Target sequence: MNMNEIIREVARRYNTTPEKVYAEMQIAIDAALMNKDPEIQKEWAKVPFSGERPAPEDVIIYLADKLNKLRNTVS

Starting antibody Fv: VH: QVQLVQSGAEVKKPGASVKVSCKASGYTFTSYEMHWVRQAPGQGLEWMGEINPLTGLTNYNEKFKSRVTMTRDTSTSTVYMELSSLRSEDTAVYYCARQGFYPGFGLWGQGTTVTVSS VL: DIQMTQSPSSLSASVGDRVTITCRASQGIDNFLAWYQQKPGKAPKLLIYSANKLKTGVPSRFSGSGSGTDFTFTISSLQPEDIATYYCQQSLGRTTTFGQGTKLEIK

Structure prediction before any mutation:
């Protein structure tokens, strides 16, 4: 299931629009980016993105890649 | 266009207060932190503090904490910096600056000159 | 608070010279370091972010290096329009700190 399909399903379930779901995800990311804990700041600095700031897609791709690397070090 | 436009120059007496405004345009106001930086004549840059425009939460430089108040109005995309109990040493140019996602301030206001004279 | 010690305080150089300015942080700041140029009567202009990333539109003669506590800013070949005061800035944690500045002049 791709990210657009997930966003549409969340929007349907909560009786809202895909555009609002995506906007709320961006608001949460923007708020999290303002965390002043140095370790949190360093982690956010690792997230690759294009454009002016991380989008929901960028964060999901980063987290998926990080989880795959952790699984590989266990195997 | 993405810009920060500040209020005009101020002349104040010692003991007074000054409130400088900084109006943001061309970007999502609540997505980026806003900072205030001042510069006395012939001196370096001095960070005064920051405000989270979404929540209104602030972090102040301890030097100014007892005298500075930063606020914002999301309906006008404007931040404010108020400095009370002014002294002659507070004569400076006051800048607002937006922090980009990367470390550093990529967008600056034009500066507001505040002169405190006895 | 993290102190930033910038050196030299002033520097005279000729057009075409390689110019180097350093900043030292009182504790580790990873790459949370920026460099600014400021001309008289103007707001500072961001040149370099994340210690070594050149901001879009900034000439390639400007560069930055370092991580942790020791950082270097370099102009590979000084131009007349590079006369300015240069500042480093750290931004790790709740506060941010500027270096005291380096005034660059042409001989």
């Amino acid at each position: 299931m791709n990210m657009n399909e997930i966003i549409r399903e969340v929007a349907r379930r909560y009786n809202t629009t895909p555009e609002k779901v995506y906007a709320e995800m961006q608001i949460a990311i923007d708020a999290a980016l303002m965390n002043k804990d140095p370790e949190i700041q360093k982690e956010w600095a690792k997230v690759p993105f294009s454009g002016e700031r991380p989008a929901p897609e960028d964060v999901i791709i980063y987290l998926a890649d990080k989880l795959n690397k952790l699984r590989n070090t266990v195997s | 266009q993405v810009q920060l436009v500040q209020s005009g120059a101020e002349v104040k007496k010692p003991g007074a207060s000054v409130k400088v405004s900084c109006k943001a345009s061309g970007y999502t106001f609540t997505s980026y932190e806003m900072h205030w930086v001042r510069q006395a004549p012939g001196q370096g840059l001095e960070w005064m503090g920051e405000i989270n425009p979404l929540t209104g939460l602030t972090n102040y430089n301890e030097k100014f904490k007892s005298r500075v108040t930063m606020t914002r109005d999301t309906s006008t995309s404007t931040v404010y910096m108020e400095l009370s109990s002014l002294r002659s040493e507070d004569t400076a140019v006051y800048y607002c600056a937006r922090q980009g996602f990367y470390p550093g301030f990529g967008l600056w206001g034009q500066g507001t000159t505040v002169t405190v004279s006895s | 608070d993290i102190q930033m010690t910038q050196s030299p305080s002033s520097l005279s150089a000729s057009v075409g010279d390689r110019v180097t300015i350093t900043c030292r942080a009182s504790q580790g700041i990873d790459n949370f370091l920026a460099w600014y140029q400021q001309k008289p009567g103007k707001a500072p202009k961001l040149l370099i972010y994340s210690a070594n990333k050149l901001k879009t539109g900034v000439p390639s003669r400007f560069s930055g290096s370092g991580s942790g506590t020791d950082f270097t800013f370099t102009i590979s070949s000084l131009q007349p329009e590079d006369i300015a005061t240069y500042y480093c800035q750290q931004s790790l944690g709740r506060t941010t700190t500027f270096g005291q500045g380096t005034k660059l002049e042409i001989k």

The target is a Spo0A C-terminal domain-containing protein from an unclassified Ruminococcus. The antibody's heavy chain meets target Asp30, Met34, Lys36 and Glu52, and sets its Phe101 among nonpolar residues around target Trp44. The light chain covers the target between Lys36 and Ala45. Numbering is sequential along each chain.

All structures and outcomes here come from computation, not measurement. Each mutant is built on and compared with the reference, the best design so far.

## Mutant 1

Q: Heavy Ser31 hydrogen-bonds to target Asp30, and heavy Phe101 lies among target Leu33, Trp44, Phe49, Arg53 and Pro54. How does heavy S31T with F101W fare against the reference?

A: It is predicted to fare worse, with no reliable pose. Both swaps add bulk, so either may crowd the site.

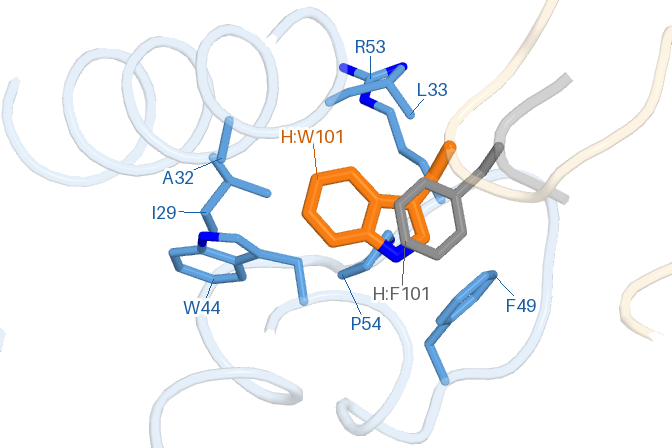
Heavy F101W near target Leu33, Trp44 and Phe49, with the old side chain gray, the new orange and target residues blue. Dashes in these pictures mark polar contacts in a single prediction; the text counts only contacts that most of the models share.

## Mutant 2

Q: Heavy Thr30 grazes target Met34, and light Ser91 grazes target Gln41. Would heavy T30V with light S91L mature affinity?

A: No, predicted affinity stays about flat and the reference stands. Both contacts remain faint, probably too faint to matter, while heavy Phe101 trades target Pro54 for Asp30.

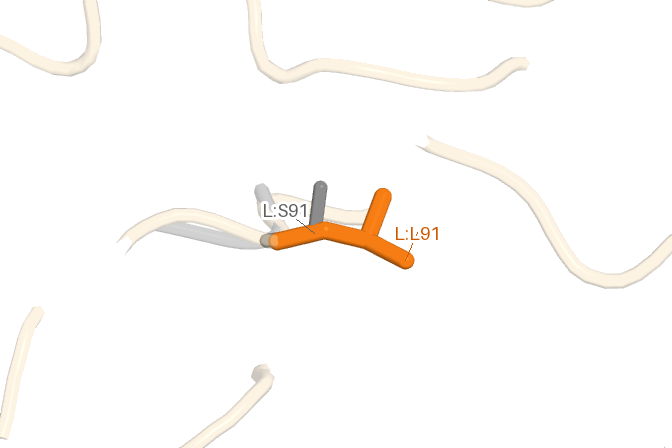
Light S91L, with no target residue close enough to draw.

## Mutant 3

Q: Heavy Leu54 brushes target Ile27 and Ala31, light Gly93's backbone hydrogen-bonds to target Gln41, and light Arg94 rests against target Lys36. How does heavy L54Y with light G93Y and R94I alter the interaction?

A: The modelled interaction is diminished. Light Ile94 keeps Lys36, but heavy Tyr54 finds no lasting contact. Light Tyr93 meets target Pro38 instead of Gln41, which light Leu92 also loses. Releasing Gln41 is a plausible cost.

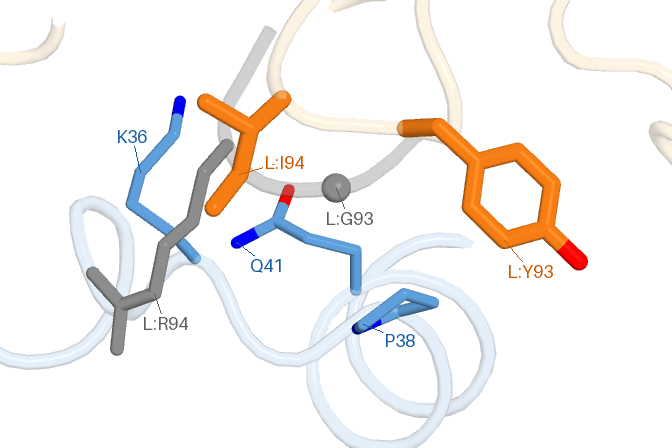
Light G93Y and R94I near target Lys36, Pro38 and Gln41.

## Mutant 4

Q: Heavy Phe101 occupies the target's Trp44 patch, light Asp30 touches target Lys42, and light Gly93 bonds to target Gln41. How does heavy F101Y with light D30Q and G93I fare?

A: Far worse in the prediction, which yields no dependable pose. A hydroxyl in nonpolar surroundings, a lost charge beside lysine or a crowded backbone could each contribute.

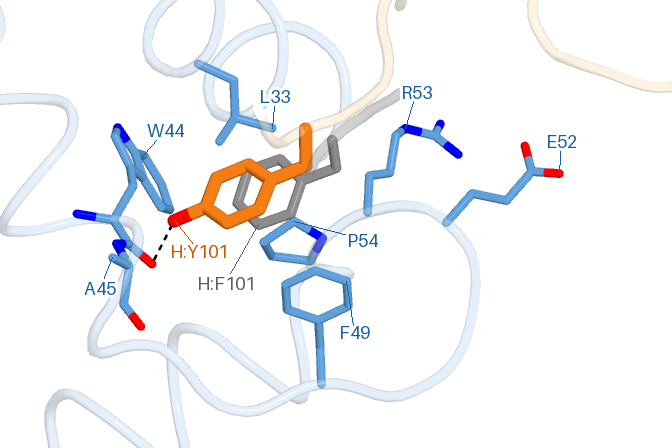
Heavy F101Y near target Leu33, Trp44 and Phe49.

## Mutant 5

Q: Heavy Tyr102 has no steady target contact, while light Gly93 holds target Gln41. Would heavy Y102I with light G93Y mature affinity?

A: No, predicted affinity erodes sharply and the pose is uncertain. Light G93Y is a suspect again, although mutant 3 keeps a pose with it, so the heavy swap may contribute.

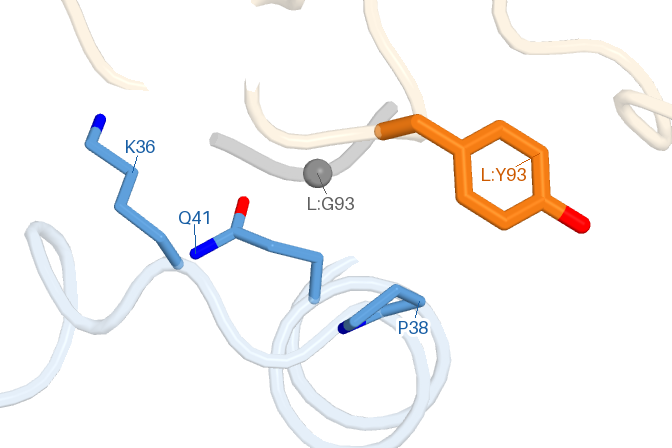
Light G93Y near target Lys36, Pro38 and Gln41.

## Mutant 6

Q: Heavy Thr30 skims target Met34, and light Leu92 nestles against target Pro38, Gln41 and Lys42. What does heavy T30V with light L92R do to the interaction?

A: It is greatly diminished in the model, leaving no convincing pose. Mutant 2 tolerates T30V, so suspicion falls on L92R, which brings positive charge toward Lys42.

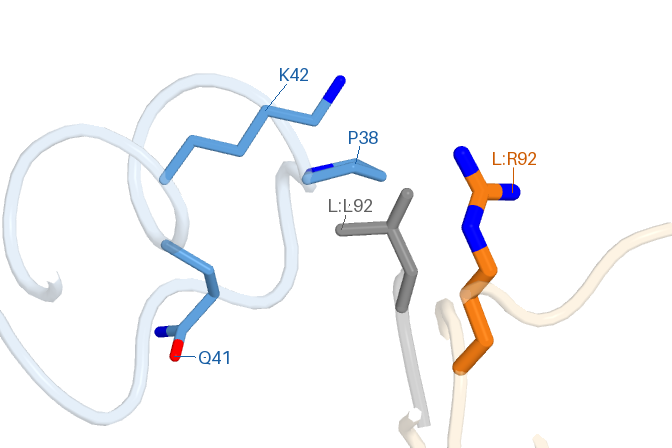
Light L92R near target Pro38, Gln41 and Lys42.

## Mutant 7

Q: Heavy Thr30 sits at the edge of target Met34, and heavy Ser31 bonds to target Asp30. How does heavy T30N with S31G fare?

A: It is predicted to fare far worse, without a settled pose. Glycine has no hydroxyl to offer Asp30 and may also loosen the loop.

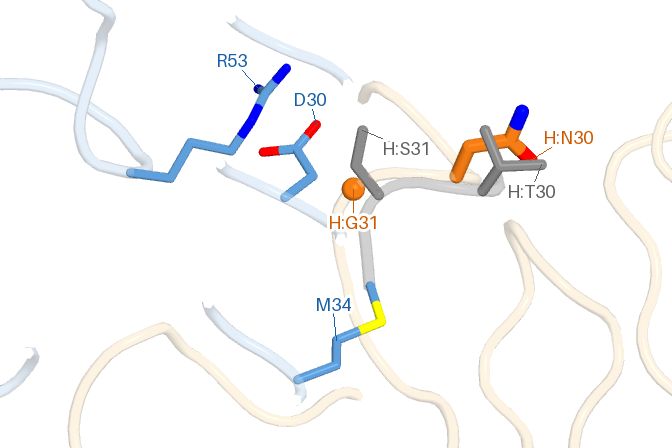
Heavy S31G and T30N near target Asp30, Met34 and Arg53.

## Mutant 8

Q: Heavy Leu54 lightly contacts target Ile27 and Ala31, and light Leu92 covers target Pro38, Gln41 and Lys42. Is heavy L54I with light L92G affinity-maturing?

A: No, computed affinity falls steeply and no trustworthy pose emerges. Stripping away Leu92's nonpolar side chain seems a likelier cause than the conservative heavy swap.

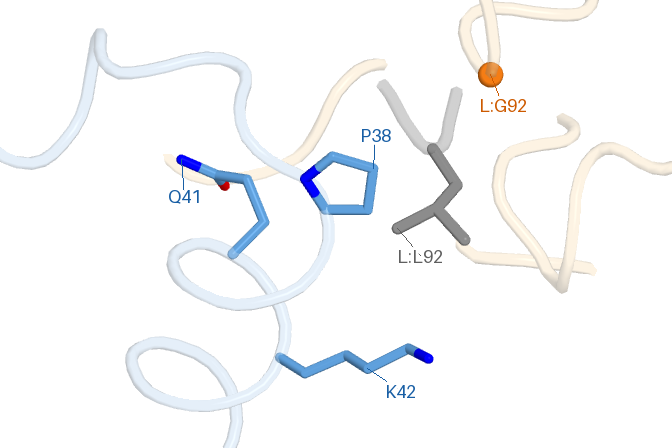
Light L92G near target Pro38, Gln41 and Lys42.

## Mutant 9

Q: Heavy Ser31 meets target Asp30, heavy Phe101 the Trp44 patch, and light Phe32 target Gln41, Lys42 and Ala45. How do heavy S31F and F101Y with light F32L alter the interaction?

A: The predicted interaction is much weaker and the pose unresolved. A hydrogen-bonding hydroxyl and both contacting phenylalanines change together, so the causes cannot be separated.

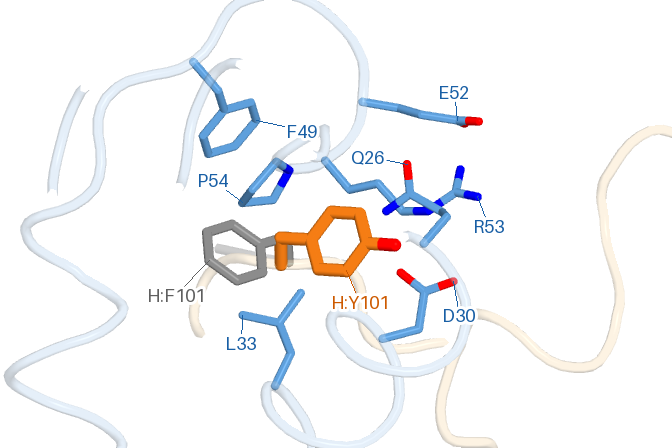
Heavy F101Y, overlaid on the reference pose, near target Asp30, Leu33 and Phe49.

## Mutant 10

Q: Heavy Ser31 and Tyr32 hydrogen-bond to target Asp30 and Glu52, respectively. How does heavy S31N with Y32L fare?

A: Far worse by prediction, with no reliable placement. Asparagine may not match serine's fit, and leucine lacks tyrosine's ring and reach.

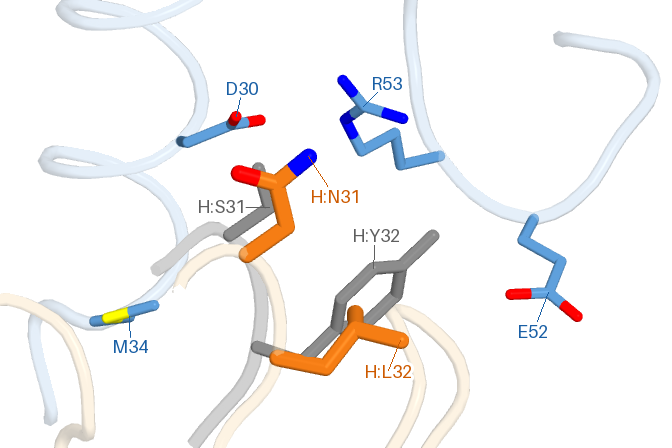
Heavy S31N and Y32L near target Asp30, Glu52 and Arg53.

## Mutant 11

Q: Heavy Phe101 contacts the Trp44 patch, heavy Tyr102 has no stable partner, and light Asp30 adjoins target Lys42. Would heavy F101Y and Y102D with light D30L mature affinity?

A: No, predicted affinity erodes badly and the pose is in doubt. The heavy loop turns more polar beside a nonpolar patch, and Lys42 loses an acidic neighbour. Either could hurt.

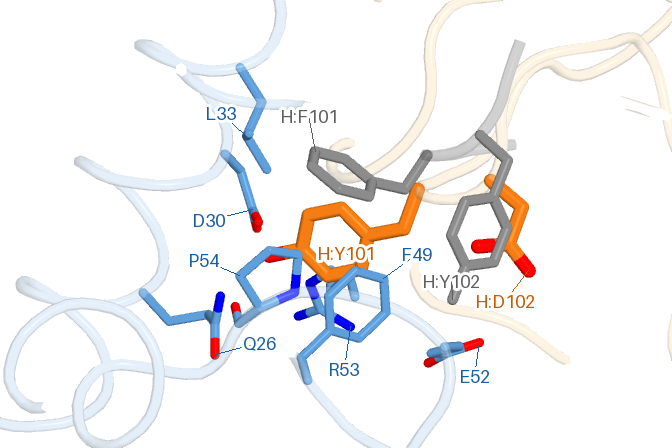
Heavy F101Y and Y102D, overlaid on the reference pose, near target Leu33, Phe49 and Glu52.

## Mutant 12

Q: Heavy Tyr32 bonds to target Glu52, and light Gly93 to target Gln41. How does heavy Y32T with light G93V alter the interaction?

A: It is strongly diminished in the model, with no credible pose. Threonine is probably too short for Glu52, and branched valine may distort the backbone facing Gln41.

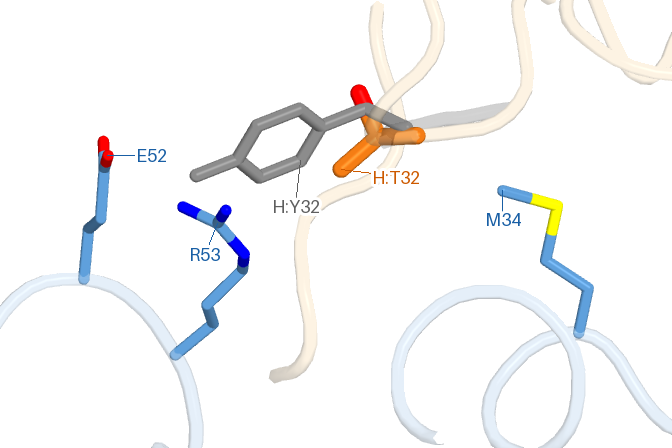
Heavy Y32T, overlaid on the reference pose, near target Met34, Glu52 and Arg53.

## Mutant 13

Q: Heavy Gly100 makes no steady target contact, and light Arg94 lies against target Lys36. How does heavy G100A with light R94Y fare?

A: It is predicted to fare better and becomes the reference, carrying both swaps forward. Light Tyr94 touches target Asp37 as well as Lys36, plausibly adding surface while removing repulsion between like charges. Heavy Ala100 remains out of contact, though it might stiffen its loop.

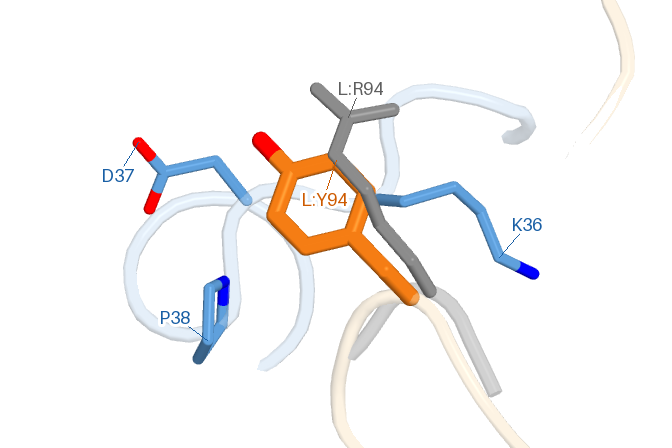
Light R94Y near target Lys36, Asp37 and Pro38.

## Mutant 14

Q: Heavy Ser31 bonds to target Asp30, and light Tyr94 spans target Lys36 and Asp37. Would heavy S31D with light Y94E mature affinity?

A: No, predicted affinity erodes. Heavy Asp31 leaves Asp30 and only grazes target Met34, while light Glu94 keeps just Lys36. Each new acid may be repelled by a target aspartate. Heavy Tyr102 gains target Glu52, but heavy Tyr32 loses it, heavy Asn52 loses Met34, and light Asp30 loses a salt bridge to target Lys42.

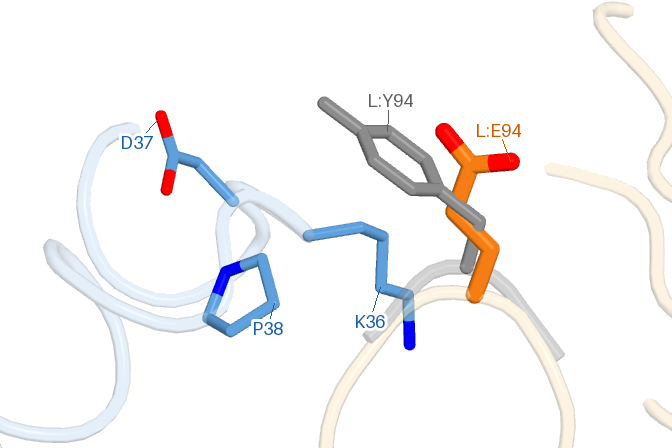
Light Y94E near target Lys36, Asp37 and Pro38.

## Mutant 15

Q: Heavy Gln99 brushes target Lys36, and heavy Pro103 has no lasting contact. How does heavy Q99F with P103I alter the interaction?

A: The modelled interaction is enhanced, and this mutant becomes the reference. Phe99 has no steady partner, but Ile103 reaches target Phe49 and Glu52. Heavy Tyr32, Phe101 and Tyr102 gain target Arg53, Gln41 and Ala45, respectively, while light Ser91 loses a backbone hydrogen bond to Gln41. Replacing rigid proline may let the loop resettle over more nonpolar surface.

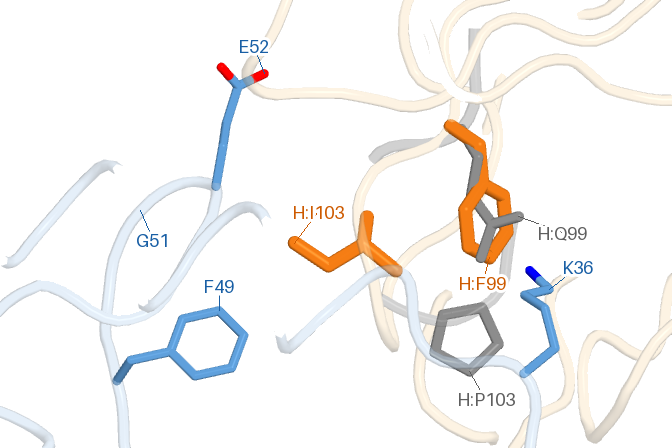
Heavy P103I and Q99F near target Lys36, Phe49 and Glu52.

## Mutant 16

Q: Heavy Leu54 grazes target Ala31, heavy Phe101 now contacts target Leu33, Gln41, Trp44 and Ala45, and heavy Tyr102 touches Ala45. How do heavy L54A, F101I and Y102F fare together?

A: The prediction is worse. Ala54 loses contact and Ile101 keeps only Gln41. Phe102 takes over target Leu33, Trp44, Ala45, Phe49 and Pro54, while heavy Ile103 loses Phe49. A ring supplied from the neighbouring position apparently does not compensate.

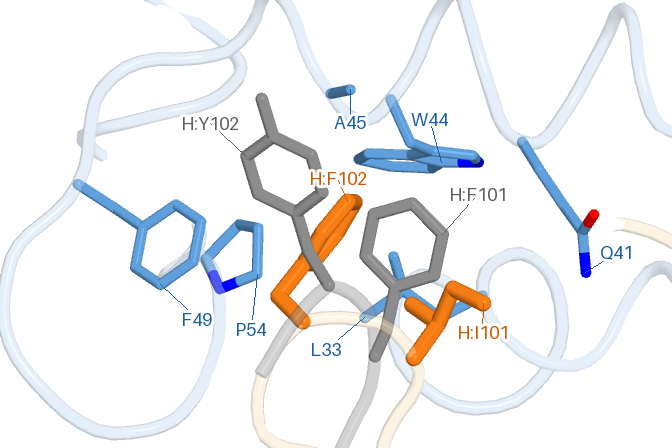
Heavy Y102F and F101I near target Leu33, Trp44 and Phe49.

## Mutant 17

Q: Heavy Tyr32 lies along target Glu52 and Arg53, hydrogen-bonding to the latter. Heavy Tyr102 touches target Ala45, and light Thr95 has no steady contact. Would heavy Y32F and Y102G with light T95Y mature affinity?

A: Yes, predicted affinity improves, and all three swaps enter the reference. Heavy Phe32 stays against Glu52 and Arg53 without the bond, suggesting that the ring matters more than the hydroxyl. Heavy Gly102 and light Tyr95 make no stable contact, while heavy Pro53 gains target Met34. These contacts do not fully explain the improvement.

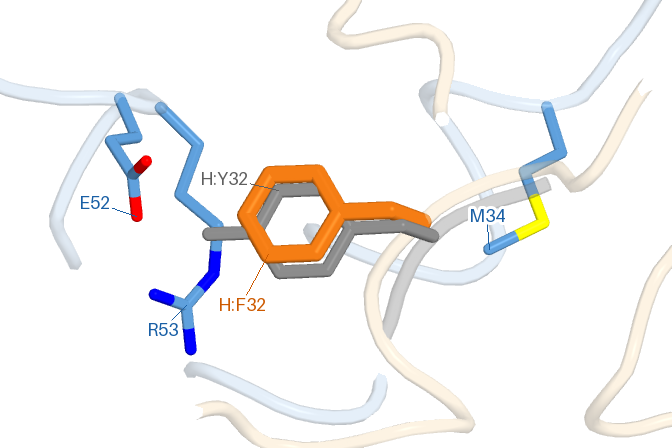
Heavy Y32F near target Met34, Glu52 and Arg53.

## Mutant 18

Q: Heavy Phe101 sits in the Trp44 patch, light Phe32 covers target Gln41, Lys42 and Ala45, and light Gly93 bonds to Gln41. How does heavy F101W with light F32Y and G93T alter the interaction?

A: The predicted interaction is greatly diminished. Heavy Trp101 keeps its partners and adds a hydrogen bond to Gln41, but light Tyr32 merely skims Ala45 and light Thr93 loses contact. Heavy Pro53, heavy Ile103 and light Asp30 lose target Met34, Phe49 and Lys42, respectively. Added bulk around Gln41 may push the surfaces apart.

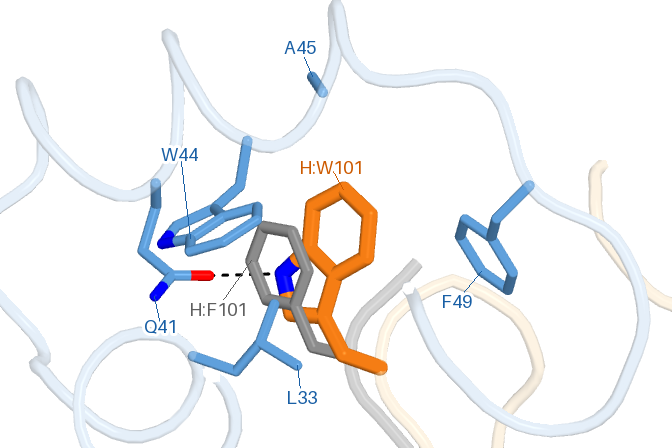
Heavy F101W near target Leu33, Gln41 and Trp44.

## The best design

Mutant 17 is best overall, predicted to be far better than the start, with a confidently modelled interface. It carries heavy Y32F, Q99F, G100A, Y102G and P103I, plus light R94Y and T95Y.

Final sequence: VH: QVQLVQSGAEVKKPGASVKVSCKASGYTFTSFEMHWVRQAPGQGLEWMGEINPLTGLTNYNEKFKSRVTMTRDTSTSTVYMELSSLRSEDTAVYYCARFAFGIGFGLWGQGTTVTVSS VL: DIQMTQSPSSLSASVGDRVTITCRASQGIDNFLAWYQQKPGKAPKLLIYSANKLKTGVPSRFSGSGSGTDFTFTISSLQPEDIATYYCQQSLGYYTTFGQGTKLEIK

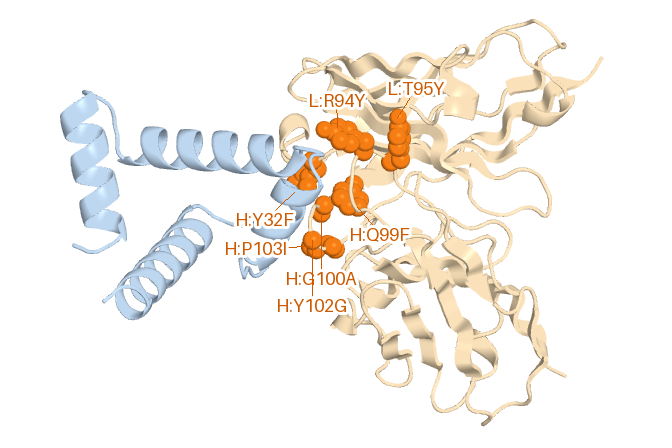
The final complex, with the target pale blue, the binder pale orange and side chains that differ from the start as orange spheres.

## What this target wants

The predictions favor nonpolar cover for the target's central patch: phenylalanine at heavy 101 against Leu33, Trp44 and Ala45, and isoleucine at heavy 103 against Phe49. Around target Gln41, they favor light Phe32, Leu92 and Gly93, the last bonding through its backbone. Rings suit heavy 32, along target Glu52 and Arg53, and light 94, along target Lys36 and Asp37.

The favored design also pairs heavy Ser31 with target Asp30 and light Asp30 with target Lys42. Heavy Glu33 and Glu50 form salt bridges to target Lys36, and heavy Arg98 to target Glu52. Heavy Glu33, Asn52 and Pro53 surround target Met34.

The predictions discourage like charges facing each other, added bulk near target Gln41 and small or aliphatic replacements at heavy 32. Every mutant that replaces heavy Ser31, heavy Phe101, light Leu92 or light Gly93 does worse. Because swaps always come in groups, each single-position preference remains an inference.